Engineer: What surface does the binder cover? The target is a Lentibacillus protein annotated as a thiol-disulfide isomerase or thioredoxin.

Target: MKLRDQMPGLEGATDWLNSKPLSKTNWIGEVPVLVYFWSVSCETCKNAIPKLNQLYNSYDGRLAMIAVHMPRTQGDYERAEVRRSAEAHHISQPILIDNDHQLTSRFKTRYVPAFYLFDQDGRLRHKHSGHGGIRTLERRISKIITEIN

Starting binder: NNKENKLSREDLEMIAELLEDLELMIEDNEDFLLKQKAEQLREVAEGSKEIFSKAKKIVKIAKNIPLSKKDKKKIRKILKEIAKLAKEYMKQ

Analyst: The first helix of this 92-residue minibinder lies along an arginine-rich target helix and reaches the target's N-terminus. The following loop and second helix meet a glycine-rich loop and a strand on the target. Every structure and binding outcome here comes from prediction, not measurement.

Engineer: Take L33K with Q36T. The binder's Leu33 rests against target His128 and Gly132, and its Gln36 hydrogen-bonds to the backbone of target Ser129.

Analyst: The mutant ranks far lower and has no reliable pose. Lysine may bring charge into a snug spot, and threonine may be too short to reach the strand, but the effects can't be separated.

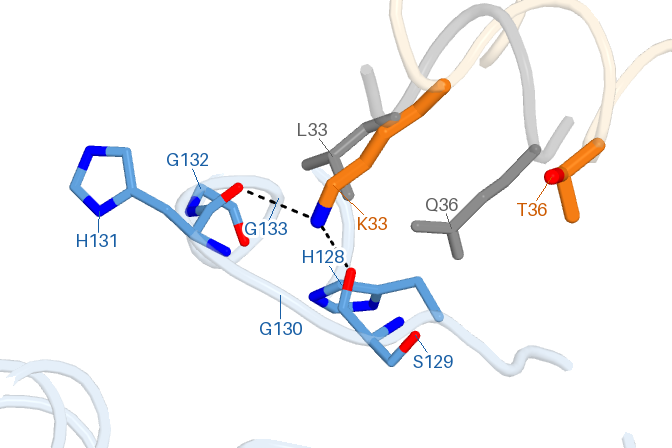
L33K and Q36T beside target His128 to Gly133, with old side chains gray, new ones orange and target residues blue. The close-ups each come from a single predicted structure, whose polar contacts are dashed; the discussion ignores those that don't recur across predictions.

Engineer: What about E10H with E30D? Glu10 forms salt bridges with target Arg4 and Arg123, while Glu30 hydrogen-bonds to the backbone of target Gly133.

Analyst: That pair ranks worse. His10 hydrogen-bonds to Arg4 but loses the charge pairing, and the shorter Asp30 only grazes the target's glycines. Either loss could matter.

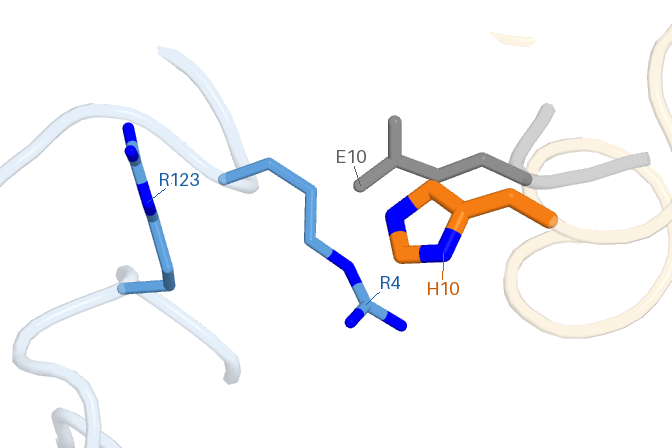
E10H with target Arg4 and Arg123.

Engineer: Suppose E10Q removes that same charge, and L24E replaces the leucine lying against target Arg135, Thr136 and Arg139.

Analyst: Predicted binding is much worse. Gln10 hardly reaches Arg4. Glu24 pairs with Arg139 and hydrogen-bonds to Thr136, but neighboring salt bridges reshuffle and the binder's bond to Gly133 disappears. The new polar contacts seemingly don't repay what is lost.

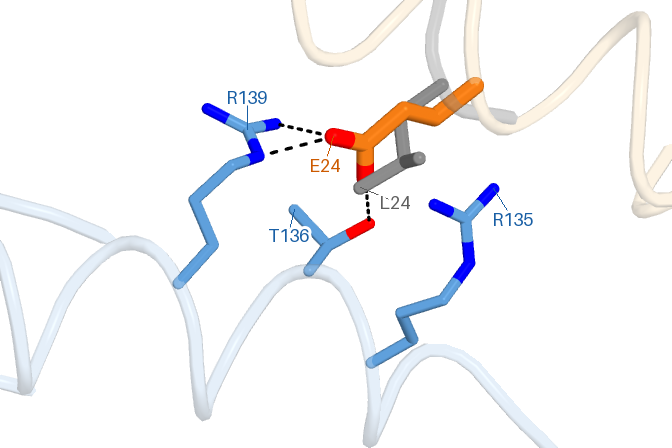
L24E with target Arg135, Thr136 and Arg139.

Engineer: How does D28E fare with Q36T? Asp28 pairs with target Arg135, and Gln36 holds the target strand at Ser129.

Analyst: It ranks far worse. Glu28 touches Arg135 without a salt bridge, the binder's Glu27 loses its own bridge there, and Thr36 makes no lasting contact. Side-chain length probably matters even when charge or polarity is preserved.

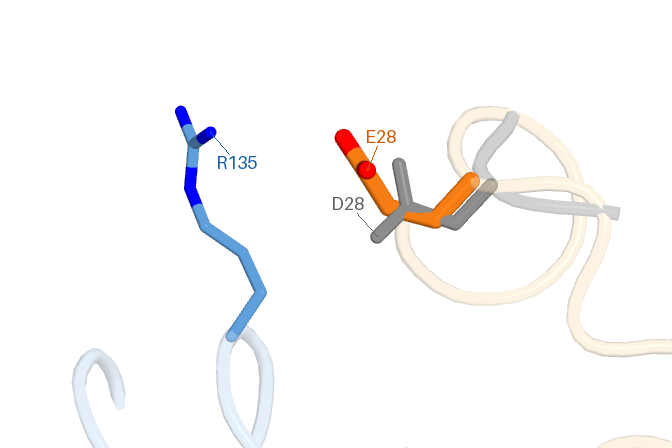
D28E with target Arg135.

Engineer: Consider E17I with D21E. Glu17 bridges to target Arg4 and Arg125 and has a backbone hydrogen bond with target Arg140. Asp21 pairs with Arg140 and touches target Thr136.

Analyst: This mutant falls far lower in rank, with no dependable placement. Isoleucine can't balance the arginines, and a longer acid at 21 may fit poorly.

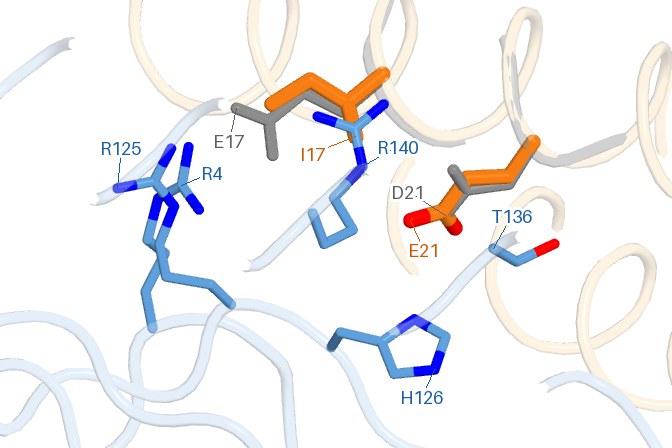
E17I and D21E overlaid on the earlier design's pose, with target Arg4, Arg125, His126, Thr136 and Arg140.

Engineer: And D21Q with E30N? Those acids hold target Arg140 and the backbone of target Gly133, respectively.

Analyst: It is predicted to bind far worse, and its pose is uncertain. Amides can hydrogen-bond but carry no charge, so they plausibly offer less to this basic surface.

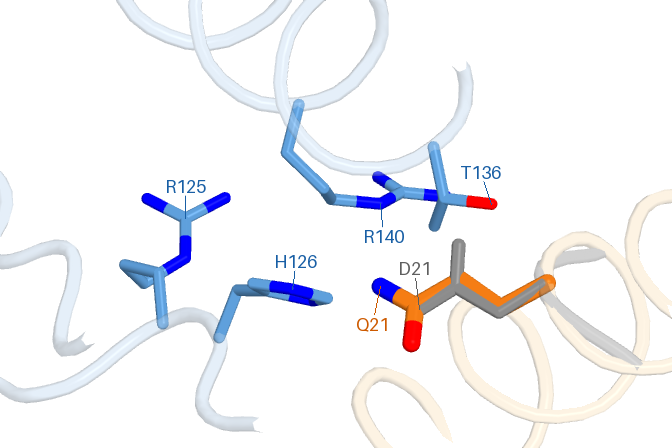
D21Q overlaid on the earlier design's pose, with target Arg125, His126, Thr136 and Arg140.

Engineer: What happens with L33A and F52L? Leu33 sits against target His128 and Gly132. Phe52, in the binder's third helix, has no stable target contact.

Analyst: The mutant ranks higher and becomes the working design, carrying both swaps. Ala33 only brushes the target, and Leu52 stays off the interface. The binder's Asp28, Glu30 and Phe32 gain packing on target Arg135, Gly133 and Gly130, respectively, though Glu10 loses its bridge to Arg4. A smaller residue at 33 may let its neighbors settle closer, but F52L could contribute through the fold.

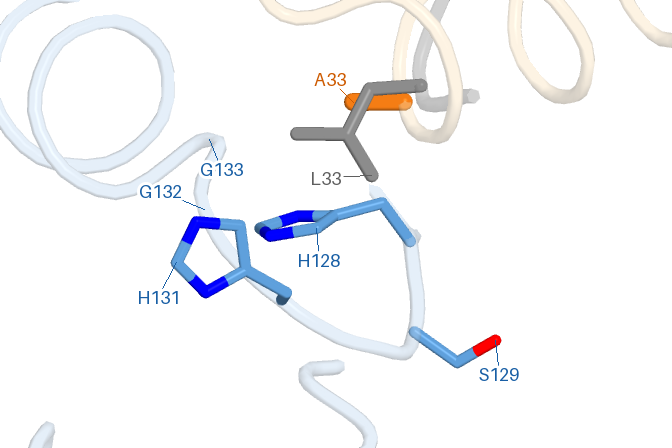
L33A with target His128, Ser129 and His131 to Gly133.

Engineer: On that background, take E17D and D28Q. Glu17 bridges to target Arg4 and Arg125, and Asp28 to target Arg135.

Analyst: It ranks below the working design. Asp17 pairs with Arg125 and Arg140 but no longer Arg4, while Gln28 keeps only packing on Arg135. Shorter reach, lost charge or both could be responsible.

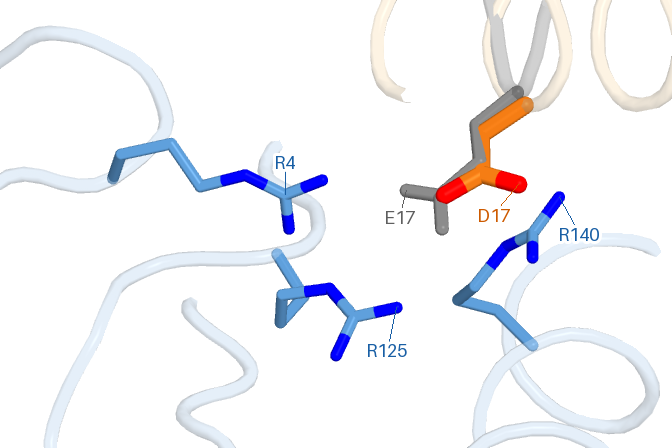
E17D with target Arg4, Arg125 and Arg140.

Engineer: How about L24M with E30W? Leu24 covers target Arg135, Thr136 and Arg139. Glu30 nestles against target Gly132 and Gly133, bonding to the latter's backbone.

Analyst: The ranking is far worse. Met24 keeps the same partners, while Trp30 spreads over target His131 and both glycines without the hydrogen bond. That points toward the tryptophan, though methionine isn't cleared.

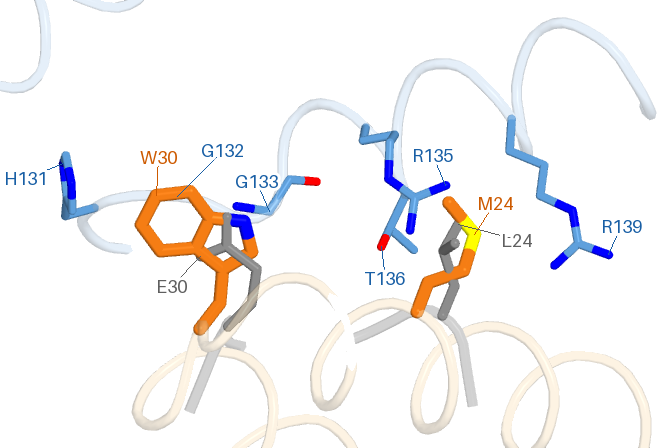
L24M and E30W with target His131 to Gly133, Arg135, Thr136 and Arg139.

Engineer: D21Y with K37Q changes the aspartate paired with target Arg140 and the lysine hydrogen-bonded to target His126. What follows?

Analyst: Much worse predicted binding, with no trustworthy pose. Tyrosine is bulky and neutral where a small acid sat. Every mutant altering Asp21 has lost a clear pose, suggesting a tight requirement, although each carries another swap.

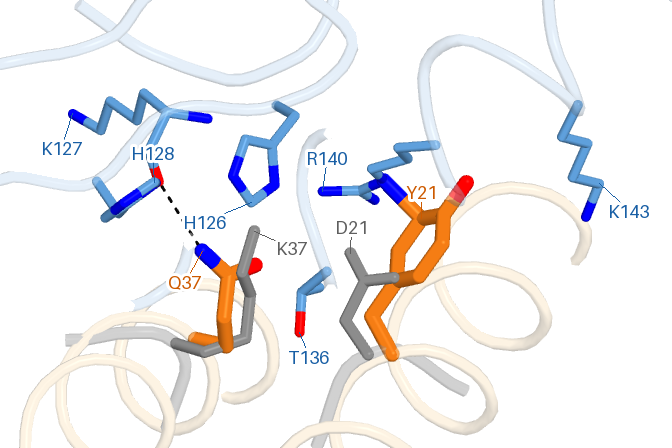
D21Y and K37Q with target His126 to His128, Thr136, Arg140 and Lys143.

Engineer: What of M25L with I26L? Met25 touches target Thr136, while Ile26 has no regular target partner.

Analyst: The rank is essentially unchanged, so the working design stays. Leu25 still meets Thr136, and Leu26 remains off the target. Similar hydrophobic side chains appear tolerated. The binder's Glu30 also lets go of Gly133, so that contact isn't always decisive.

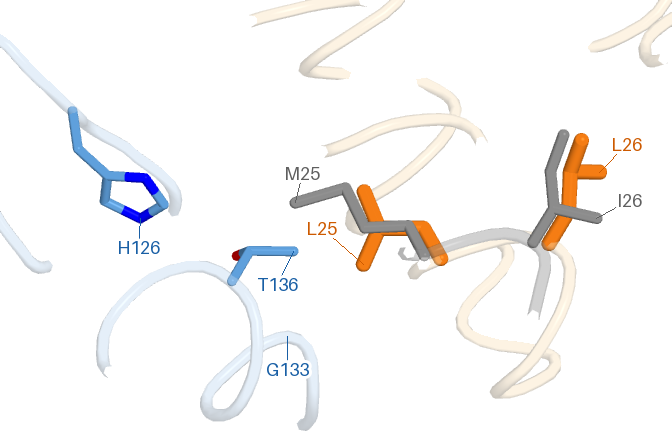
M25L and I26L with target His126, Gly133 and Thr136.

Engineer: Now D11T with E30D. Asp11 makes no consistent target contact, and Glu30 lies on target Gly132 and Gly133 with its hydrogen bond to the backbone.

Analyst: This is predicted to bind better, and both swaps enter the working design. Thr11 stays off the interface, Asp30 keeps the glutamate's contacts, and the binder's Ala33 now packs against target His128, while a little packing is lost elsewhere. E30D ranked worse alongside E10H, so its partner swap or the background probably matters. The contacts don't clearly explain the gain.

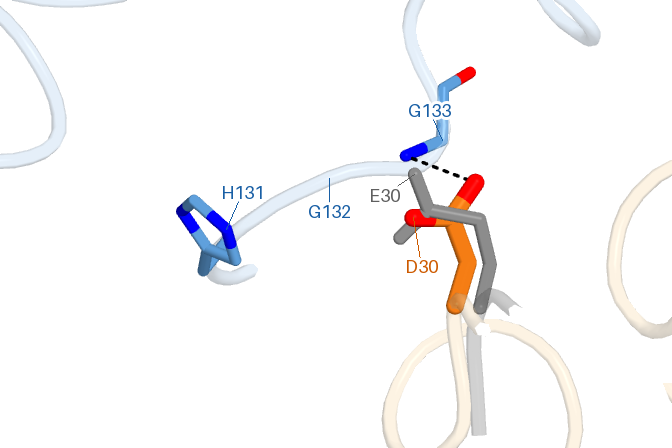
E30D with target His131, Gly132 and Gly133.

Engineer: Where does F32L with Q40Y land? Phe32 lies across target Tyr111, Ser129 and Gly130. Gln40 touches target Lys127 and hydrogen-bonds to its backbone.

Analyst: Far lower in rank. Leu32 scarcely meets the target, Tyr40 touches Lys127 without the hydrogen bond, and the binder's Asp30 and Ala33 lose packing. The broad ring and the amide may both help seat the second helix.

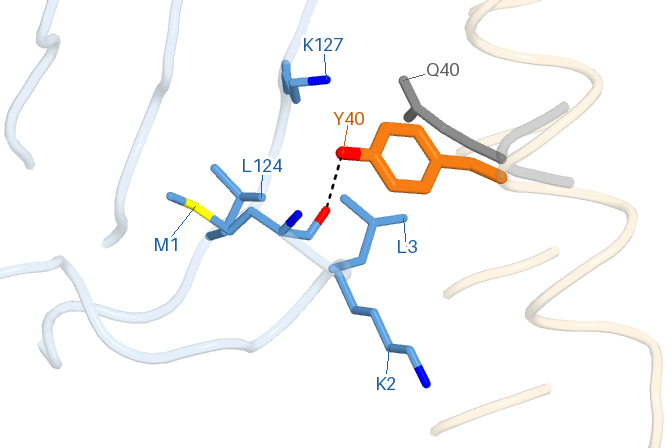
Q40Y with target Met1, Lys2, Leu3, Leu124 and Lys127.

Engineer: And E20D with E27P? Glu20 bridges to target Arg140 and Lys143, and Glu27 to target Arg135.

Analyst: That mutant ranks much worse. Asp20 switches to target Arg139, and Pro27 holds no target residue. Proline also lacks a backbone NH, so it may distort the end of the first helix.

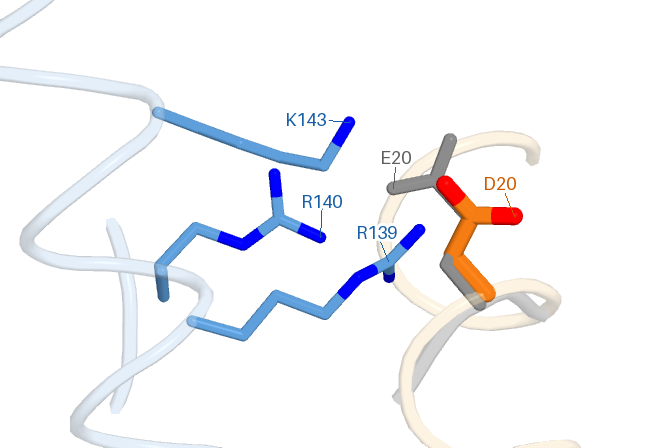
E20D with target Arg139, Arg140 and Lys143.

Engineer: What about L18A with L24H? Leu18 leans on target Leu3, and Leu24 on target Arg135, Thr136 and Arg139.

Analyst: It is predicted to bind worse. Ala18 no longer reaches Leu3, and His24 keeps only Arg139. The binder's Asp28 gains a bridge to Arg139, but its Glu27 loses Arg135. Reduced hydrophobic packing is a likely cost.

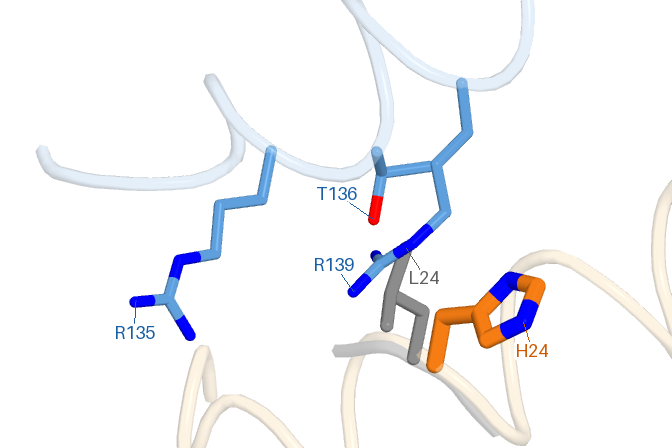
L24H with target Arg135, Thr136 and Arg139.

Engineer: Which design comes out best overall?

Analyst: The one carrying D11T, E30D, L33A and F52L. It ranks far higher than the start, with a confidently predicted interface.

Final binder: NNKENKLSRETLEMIAELLEDLELMIEDNDDFALKQKAEQLREVAEGSKEILSKAKKIVKIAKNIPLSKKDKKKIRKILKEIAKLAKEYMKQ

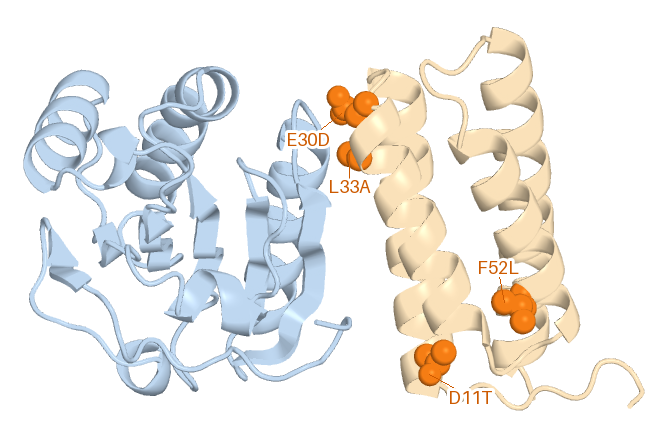
The final complex, with the target pale blue, the binder pale orange and side chains differing from the start as orange spheres.

Engineer: So what does this target want from a binder?

Analyst: The predictions favor acids of the right length along the first helix: Glu10, Glu17, Glu20, Asp21, Glu27 and Asp28, facing the target's arginines and Lys143. Between them, the binder's Met14 and Leu18 cover target Leu3, while its Leu24 and either methionine or leucine at 25 cover target Thr136.

Near the target's glycine-rich loop, they favor an acid at binder position 30, an aromatic ring at 32 and a small residue at 33. The binder's Gln36, Lys37 and Gln40 supply long polar side chains that hydrogen-bond along the target strand.

They disfavor neutralizing or resizing the first helix's acids, replacing Leu24, adding bulk at 21 or 30, and putting proline at 27 or lysine at 33. Because the swaps come in pairs, each single-position preference remains an inference.